The target is the protein component of ribonuclease P from Chitinophagia: MSKIFTYQKKDKLKSRKQTQNLFSFGKSMTNAPLRLIYTLEKIETTDAANPMDLVLQAGVGAPTKQFKKAVQRNRVKRLLREAYRLAKPAFIAQLPLKDMRLNLFVLYMDTNVLPQSEINAKMVGLLNQLVKRIYGQA

The starting binder is a nanobody, numbered sequentially along its chain like the target: QVQLVESGGGLVQAGGSLRLSCAASGITISSYAMAWYRQDPGKQRALVARIFLRGLTEYDDSVKGRFTISRDNAKNTVHLQMNSLKPEDTAVYYCNARDALGYSDYWGQGTQVTVSS

All structures and effects on binding described here are computed predictions, not measurements.

## Round 1: Phe52Tyr and Glu58Asp

Both replacements lie in the nanobody's CDR2 loop. Phe52 rests against Val131, Lys132 and Tyr135 on a target helix, and Glu58 also touches Lys132. The pair is predicted to benefit binding, and this variant becomes the template.

Tyr52 keeps the same neighbours, while Asp58 forms a salt bridge with Lys132. The shorter acid may place its charge better, although the added hydroxyl at 52 could also contribute.

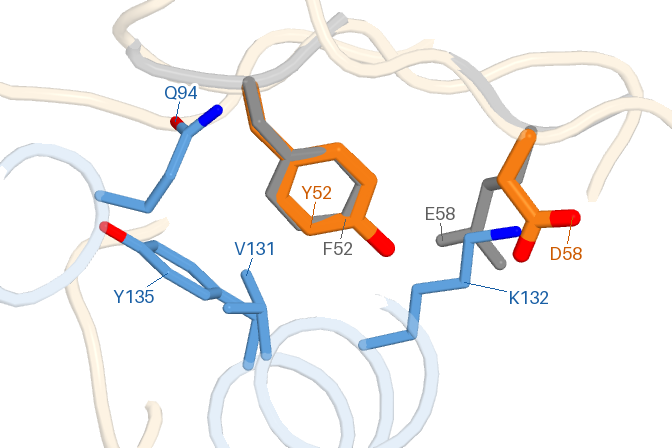
Phe52Tyr and Glu58Asp near target Val131, Lys132 and Tyr135, with old side chains gray, new ones orange and target residues blue. Throughout, dashed lines are the polar contacts of just the one model drawn; the description keeps to bonds found in a majority of the models.

## Round 2: Arg54Ile and Ala100Val

Arg54 in CDR2 lies against target Ala93 and Gln94, with a backbone hydrogen bond to Gln94. Ala100 in CDR3 touches target Leu97 and Tyr135. Predicted binding improves, and both replacements join the template.

Ile54 preserves those interactions and also reaches Ala90, while Val100 adds Leu95 and Pro96. Branched, nonpolar side chains probably cover these hydrophobic patches more fully, though the gain cannot be divided between them.

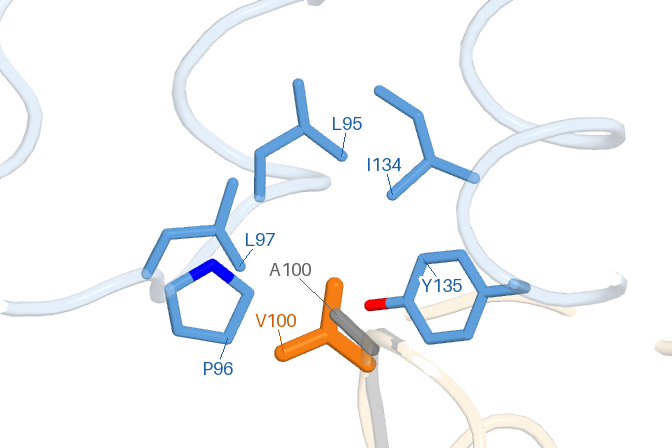
Ala100Val beside target Leu95, Pro96, Leu97 and Tyr135.

## Round 3: Leu101Tyr and Gly102Phe

In CDR3, Leu101 leans on target Leu97 and Gly102 grazes target Ala138. Modelled binding is diminished by these replacements, so the template stays.

Tyr101 trades Leu97 for target Lys98, and Phe102 finds no lasting partner. The binder's Arg98 gains a hydrogen bond to the backbone of target Tyr135, which apparently does not compensate. The rings may cost a useful hydrophobic contact or restrict a loop that needs glycine's flexibility.

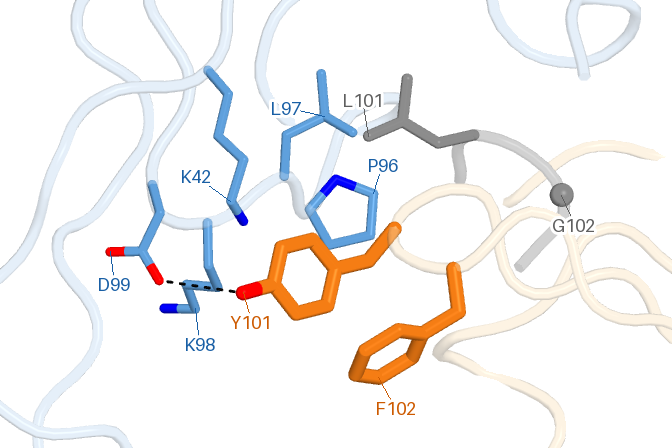
Leu101Tyr and Gly102Phe near target Pro96, Leu97 and Lys98, with the old binder laid onto the new pose.

## Round 4: Tyr52Leu and Val100Pro

Binder Tyr52 sits against target Lys132 and Tyr135, and Val100 against Leu95, Pro96, Leu97 and Tyr135. Computed binding deteriorates sharply, and neither replacement is kept.

The variant has no reliable placement on the target, so its contacts cannot be read. Leucine lacks tyrosine's flat ring and proline constrains the backbone, and either could disturb the fit around Tyr135.

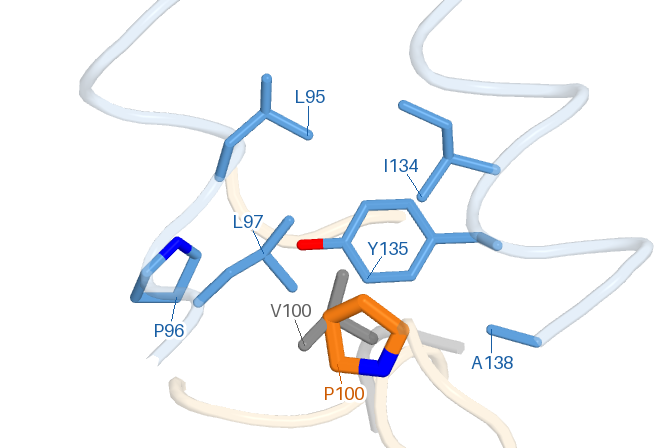
Val100Pro with target Leu95, Pro96, Leu97 and Tyr135.

## Round 5: Asp58Ser and Leu101Gln

Binder Asp58 makes the salt bridge to target Lys132, and Leu101 contacts target Leu97. Together, the replacements are likely to be about neutral for binding, and the template is unchanged.

Ser58 still touches Lys132 without the salt bridge, and the binder's Thr57 gains a backbone hydrogen bond to that lysine. Gln101 stays on Leu97 and hydrogen-bonds to the backbone of target Lys98. These new bonds may offset the lost charge pair, or the pair may matter only modestly.

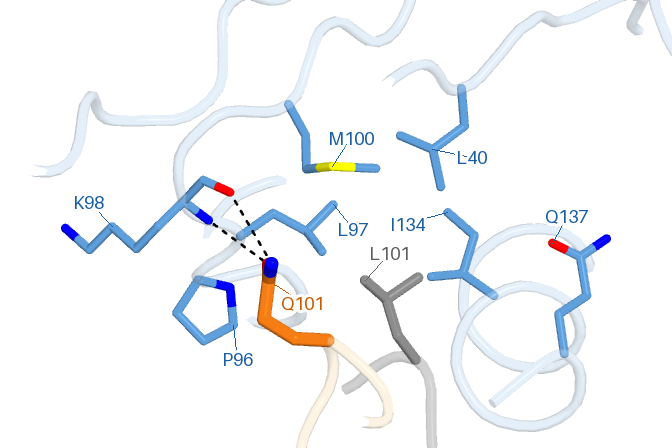
Leu101Gln near target Leu97, Lys98 and Met100.

## Round 6: Ser31Thr and Ser104Arg

Neither Ser31 in CDR1 nor Ser104 in CDR3 touches the target consistently. The prediction here is improved binding, and both replacements enter the template.

Thr31 only brushes target Pro96, and Arg104 has no regular partner. The contacts do not explain this gain.

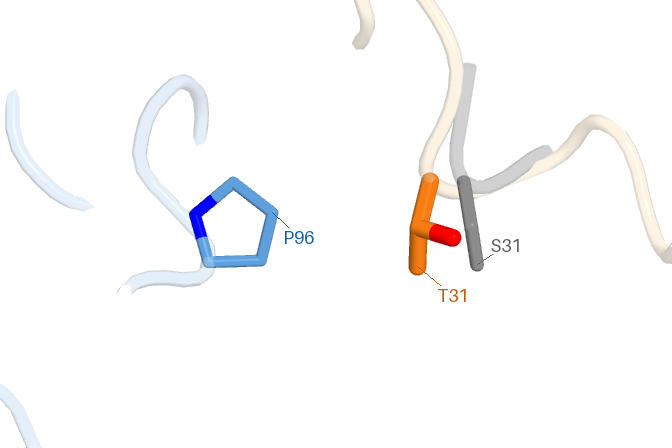
Ser31Thr beside target Pro96.

## Round 7: Ile54Arg and Val100Ala

This round restores two starting residues. Binder Ile54 covers target Ala90, Ala93 and Gln94, while Val100 meets Pro96, Leu97 and Tyr135. Binding is expected to be diminished, so Ile54 and Val100 remain.

Arg54 keeps the backbone bond to Gln94 but loses Ala90, and Ala100 loses Pro96. This mirrors round 2 and supports the value of fuller nonpolar packing, again without separating the two positions.

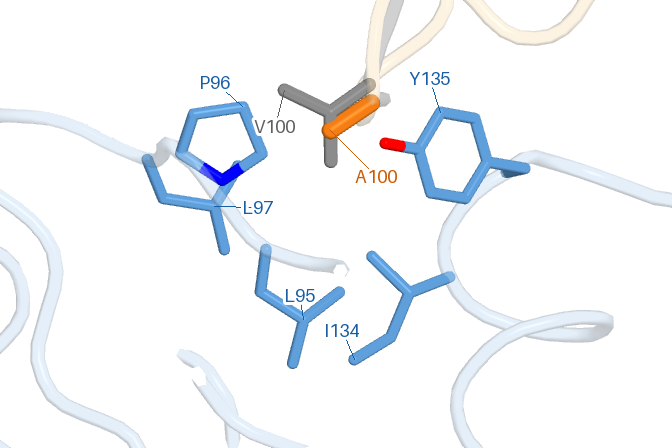
Val100Ala next to target Pro96, Leu97 and Tyr135.

## Round 8: Tyr52Pro and Leu101Asp

The binder's Tyr52 lies on target Lys132 and Tyr135, and its Leu101 on target Leu97. Modelled binding falls far below that of the template, which is retained.

No dependable pose emerges. Proline removes the aromatic ring and may distort CDR2, while aspartate brings a charge to a site beside a leucine. Either could be costly.

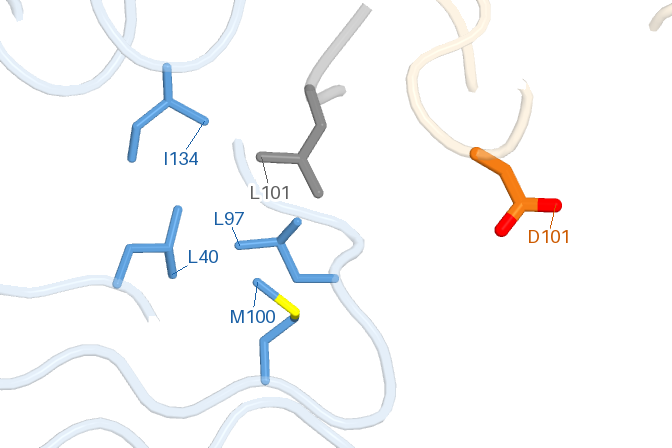
Leu101Asp near target Leu40, Leu97 and Met100, with the variant laid onto the earlier design's pose.

## Round 9: Tyr52Ser and Thr57Trp

In CDR2, Tyr52 contacts target Lys132 and Tyr135, whereas Thr57 only skims Lys132. The pair is predicted to be highly detrimental to binding and is discarded.

The model cannot place this variant with confidence. Serine probably leaves a gap where the ring was, and tryptophan may crowd the loop.

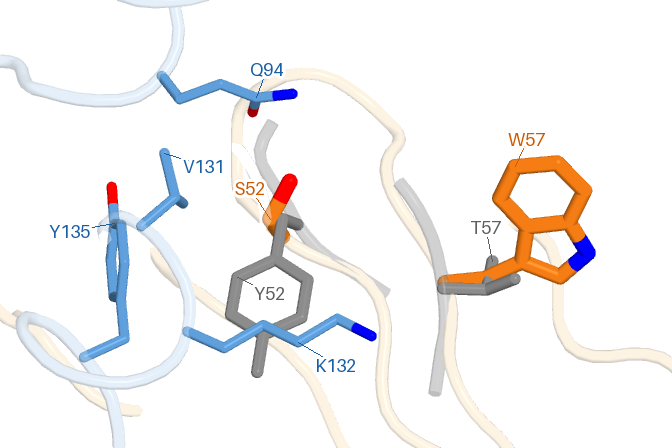
Tyr52Ser and Thr57Trp near target Val131, Lys132 and Tyr135, with the variant laid onto the earlier design's pose.

## Round 10: Thr31Ile and Tyr52Trp

Binder Thr31 makes glancing contact with target Pro96, and Tyr52 rests on Lys132 and Tyr135. The computed result is much weaker binding, so the template stands.

The pose is again uncertain. Tryptophan is aromatic but may be too large for this site, although Ile31 could share the blame.

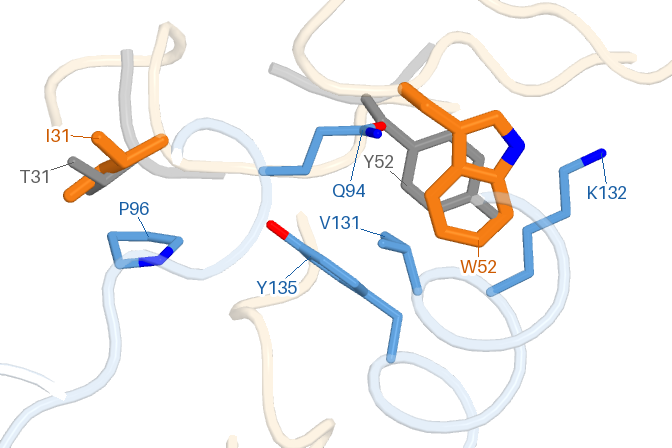
Tyr52Trp and Thr31Ile with target Pro96, Lys132 and Tyr135.

## Round 11: Ile54Tyr and Leu56Val

Binder Ile54 lies along target Ala90, Ala93 and Gln94, and Leu56 spans Asn128, Val131 and Lys132 on another helix. Predicted binding is greatly diminished, and the variant is dropped.

Tyr54 loses both Ala90 and the backbone bond to Gln94, while Val56 reaches only Asn128. The ring may displace CDR2, and valine seems too short to take over leucine's contacts.

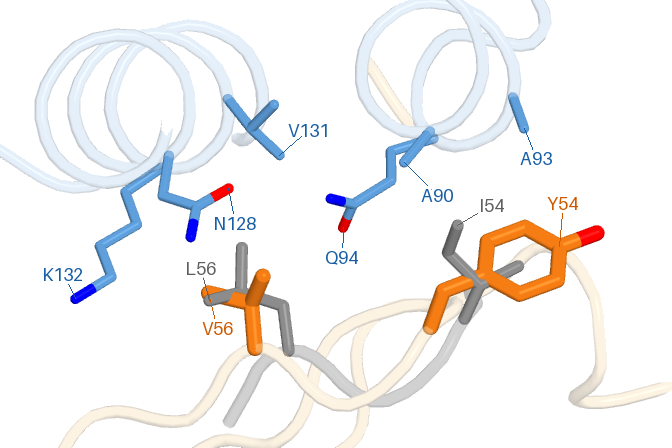
Leu56Val and Ile54Tyr among target Ala90, Ala93, Gln94, Asn128, Val131 and Lys132.

## Round 12: Ala33Gly and Ile54Glu

Ala33 in CDR1 touches target Tyr135, and Ile54 sits on Ala90, Ala93 and Gln94. Binding deteriorates markedly in the model, leaving the template in place.

There is no trustworthy pose to inspect. Glycine removes the methyl group that met Tyr135, and glutamate puts a charge next to two alanines, so both are plausible causes.

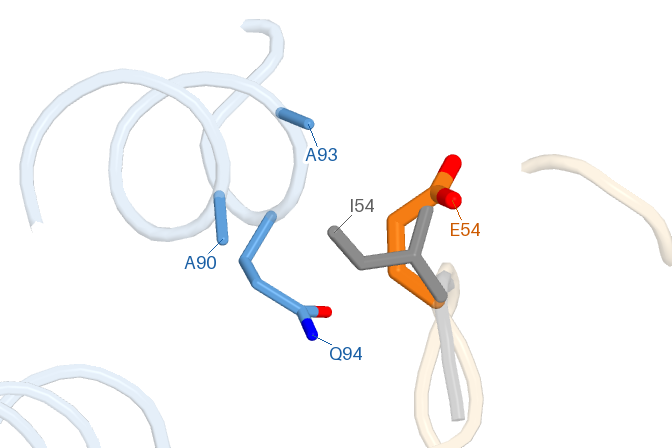
Ile54Glu by target Ala90, Ala93 and Gln94.

## Round 13: Tyr52Ile and Arg98Ile

Binder Tyr52 adjoins target Lys132 and Tyr135, while Arg98 in CDR3 lightly touches Tyr135, Gly136 and Ala138. These replacements are likely to harm binding severely and are not carried forward.

The variant finds no convincing position. As in round 4, an aliphatic residue may be a poor substitute for the ring at 52, but losing Arg98 could also unsettle CDR3.

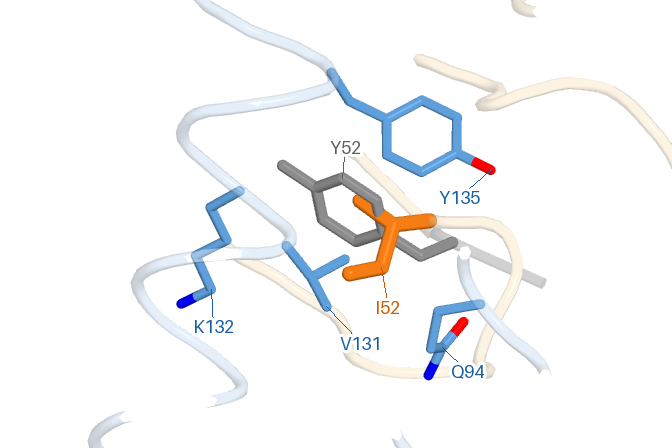
Tyr52Ile near target Val131, Lys132 and Tyr135, with the variant laid onto the earlier design's pose.

## Round 14: Tyr52Phe and Leu53Phe

In CDR2, Tyr52 meets target Lys132 and Tyr135. Leu53 contacts target Gln94 and Pro96 and makes a backbone hydrogen bond to Gln94. Predicted binding is far weaker, and the template is kept.

The pose becomes unreliable. Because Phe52 engaged the target in the starting design, crowding by Phe53 is the likelier cause, though this round does not isolate it.

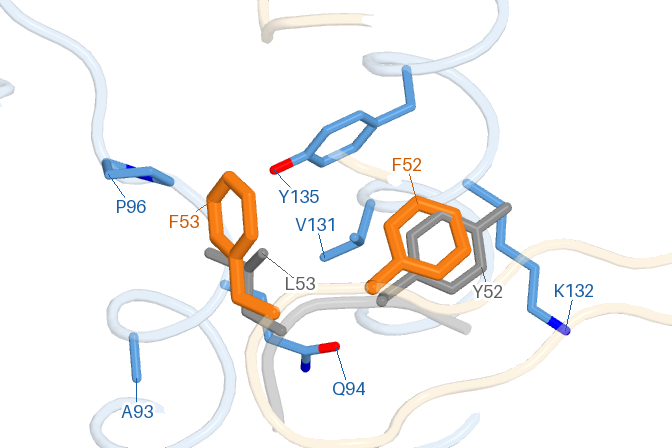
Leu53Phe and Tyr52Phe with target Gln94, Pro96, Lys132 and Tyr135.

## Round 15: Asp58Lys and Val100Ile

Binder Asp58 pairs with target Lys132, and Val100 nestles against Pro96, Leu97 and Tyr135. Computed binding is strongly diminished, so neither replacement is adopted.

No clear docking arrangement results. Lys58 would face another positive charge, which may be more damaging than the uncharged serine of round 5. Isoleucine might also overfill the space at 100.

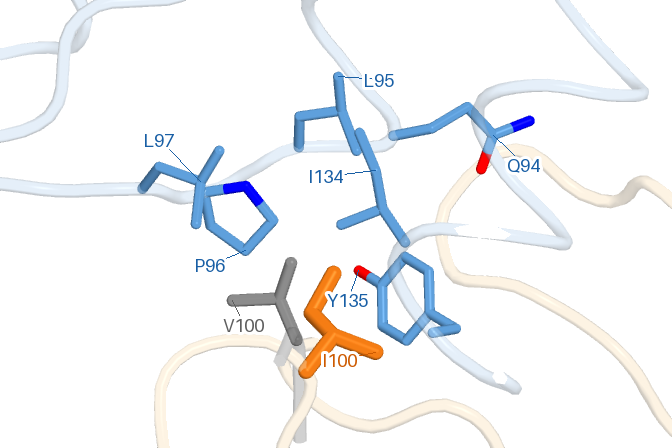
Val100Ile near target Pro96, Leu97 and Tyr135, with the variant laid onto the earlier design's pose.

## Round 16: Ile54Pro and Arg98Lys

Binder Ile54 contacts target Ala90, Ala93 and Gln94, with its backbone bonded to Gln94. Arg98 grazes target Tyr135, Gly136 and Ala138. Modelled binding deteriorates steeply, and the template is unchanged.

Pro54 keeps only a faint contact with Gln94 and loses the hydrogen bond, while the binder's Lys98 just brushes Tyr135. Leu56 now touches Gln94, suggesting that CDR2 has shifted. Proline's rigid ring and missing amide hydrogen could explain this, although the lysine may contribute.

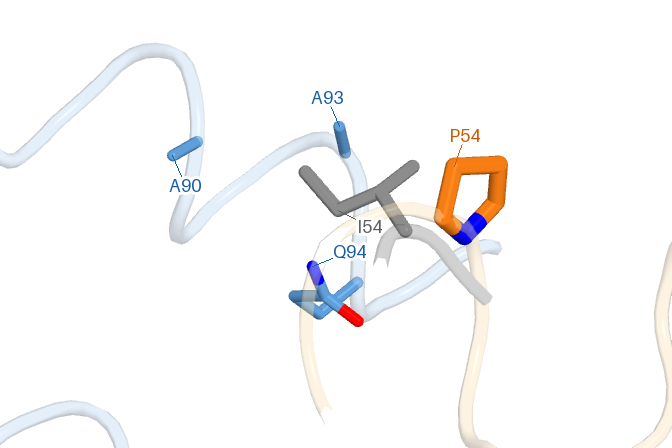
Ile54Pro beside target Ala90, Ala93 and Gln94.

## The final design

The best design is the template from round 6: QVQLVESGGGLVQAGGSLRLSCAASGITISTYAMAWYRQDPGKQRALVARIYLIGLTDYDDSVKGRFTISRDNAKNTVHLQMNSLKPEDTAVYYCNARDVLGYRDYWGQGTQVTVSS

It carries Ser31Thr, Phe52Tyr, Arg54Ile, Glu58Asp, Ala100Val and Ser104Arg. It is predicted to bind far better than the starting nanobody, with moderate confidence in the modelled interface.

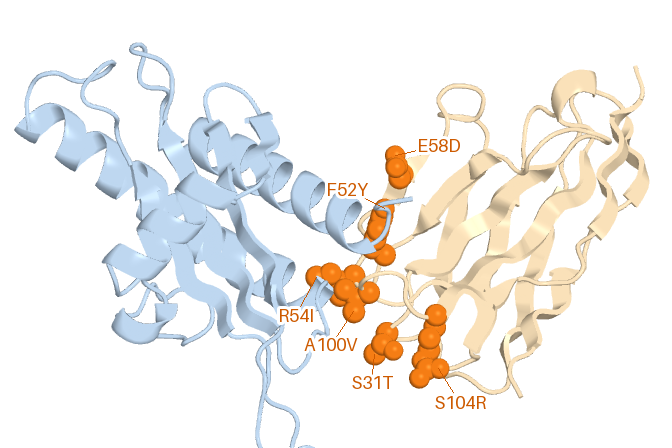
The whole final complex, with the target pale blue, the binder pale orange and side chains that differ from the start as orange spheres.

## What this target wants

The predictions favor a largely nonpolar interface carried by CDR2 and CDR3, though the paired replacements make each position's preference an inference. In CDR2, they favor tyrosine at 52 against target Lys132 and Tyr135, and leucine at 56 across Asn128, Val131 and Lys132. Leu53 and Ile54 supply aliphatic packing around target Ala90, Ala93, Gln94 and Pro96, along with backbone hydrogen bonds to Gln94. Aspartate at 58 complements Lys132, although serine appears tolerable when accompanied by Gln101.

In CDR3, the predictions favor valine at 100 against target Pro96, Leu97 and Tyr135, and leucine or perhaps glutamine at 101 on Leu97. Ala33 in CDR1 adds a small contact with Tyr135. Thr31 and Arg104 are favored as a pair, for no evident structural reason.

The predictions argue against nonaromatic residues or tryptophan at 52, bulky rings at 53, 54, 101 and 102, and proline in the contact loops. They also discourage charged side chains at 54 or 101, a positive charge facing target Lys132, trimming Ala33 or Leu56, and replacing the binder's Arg98.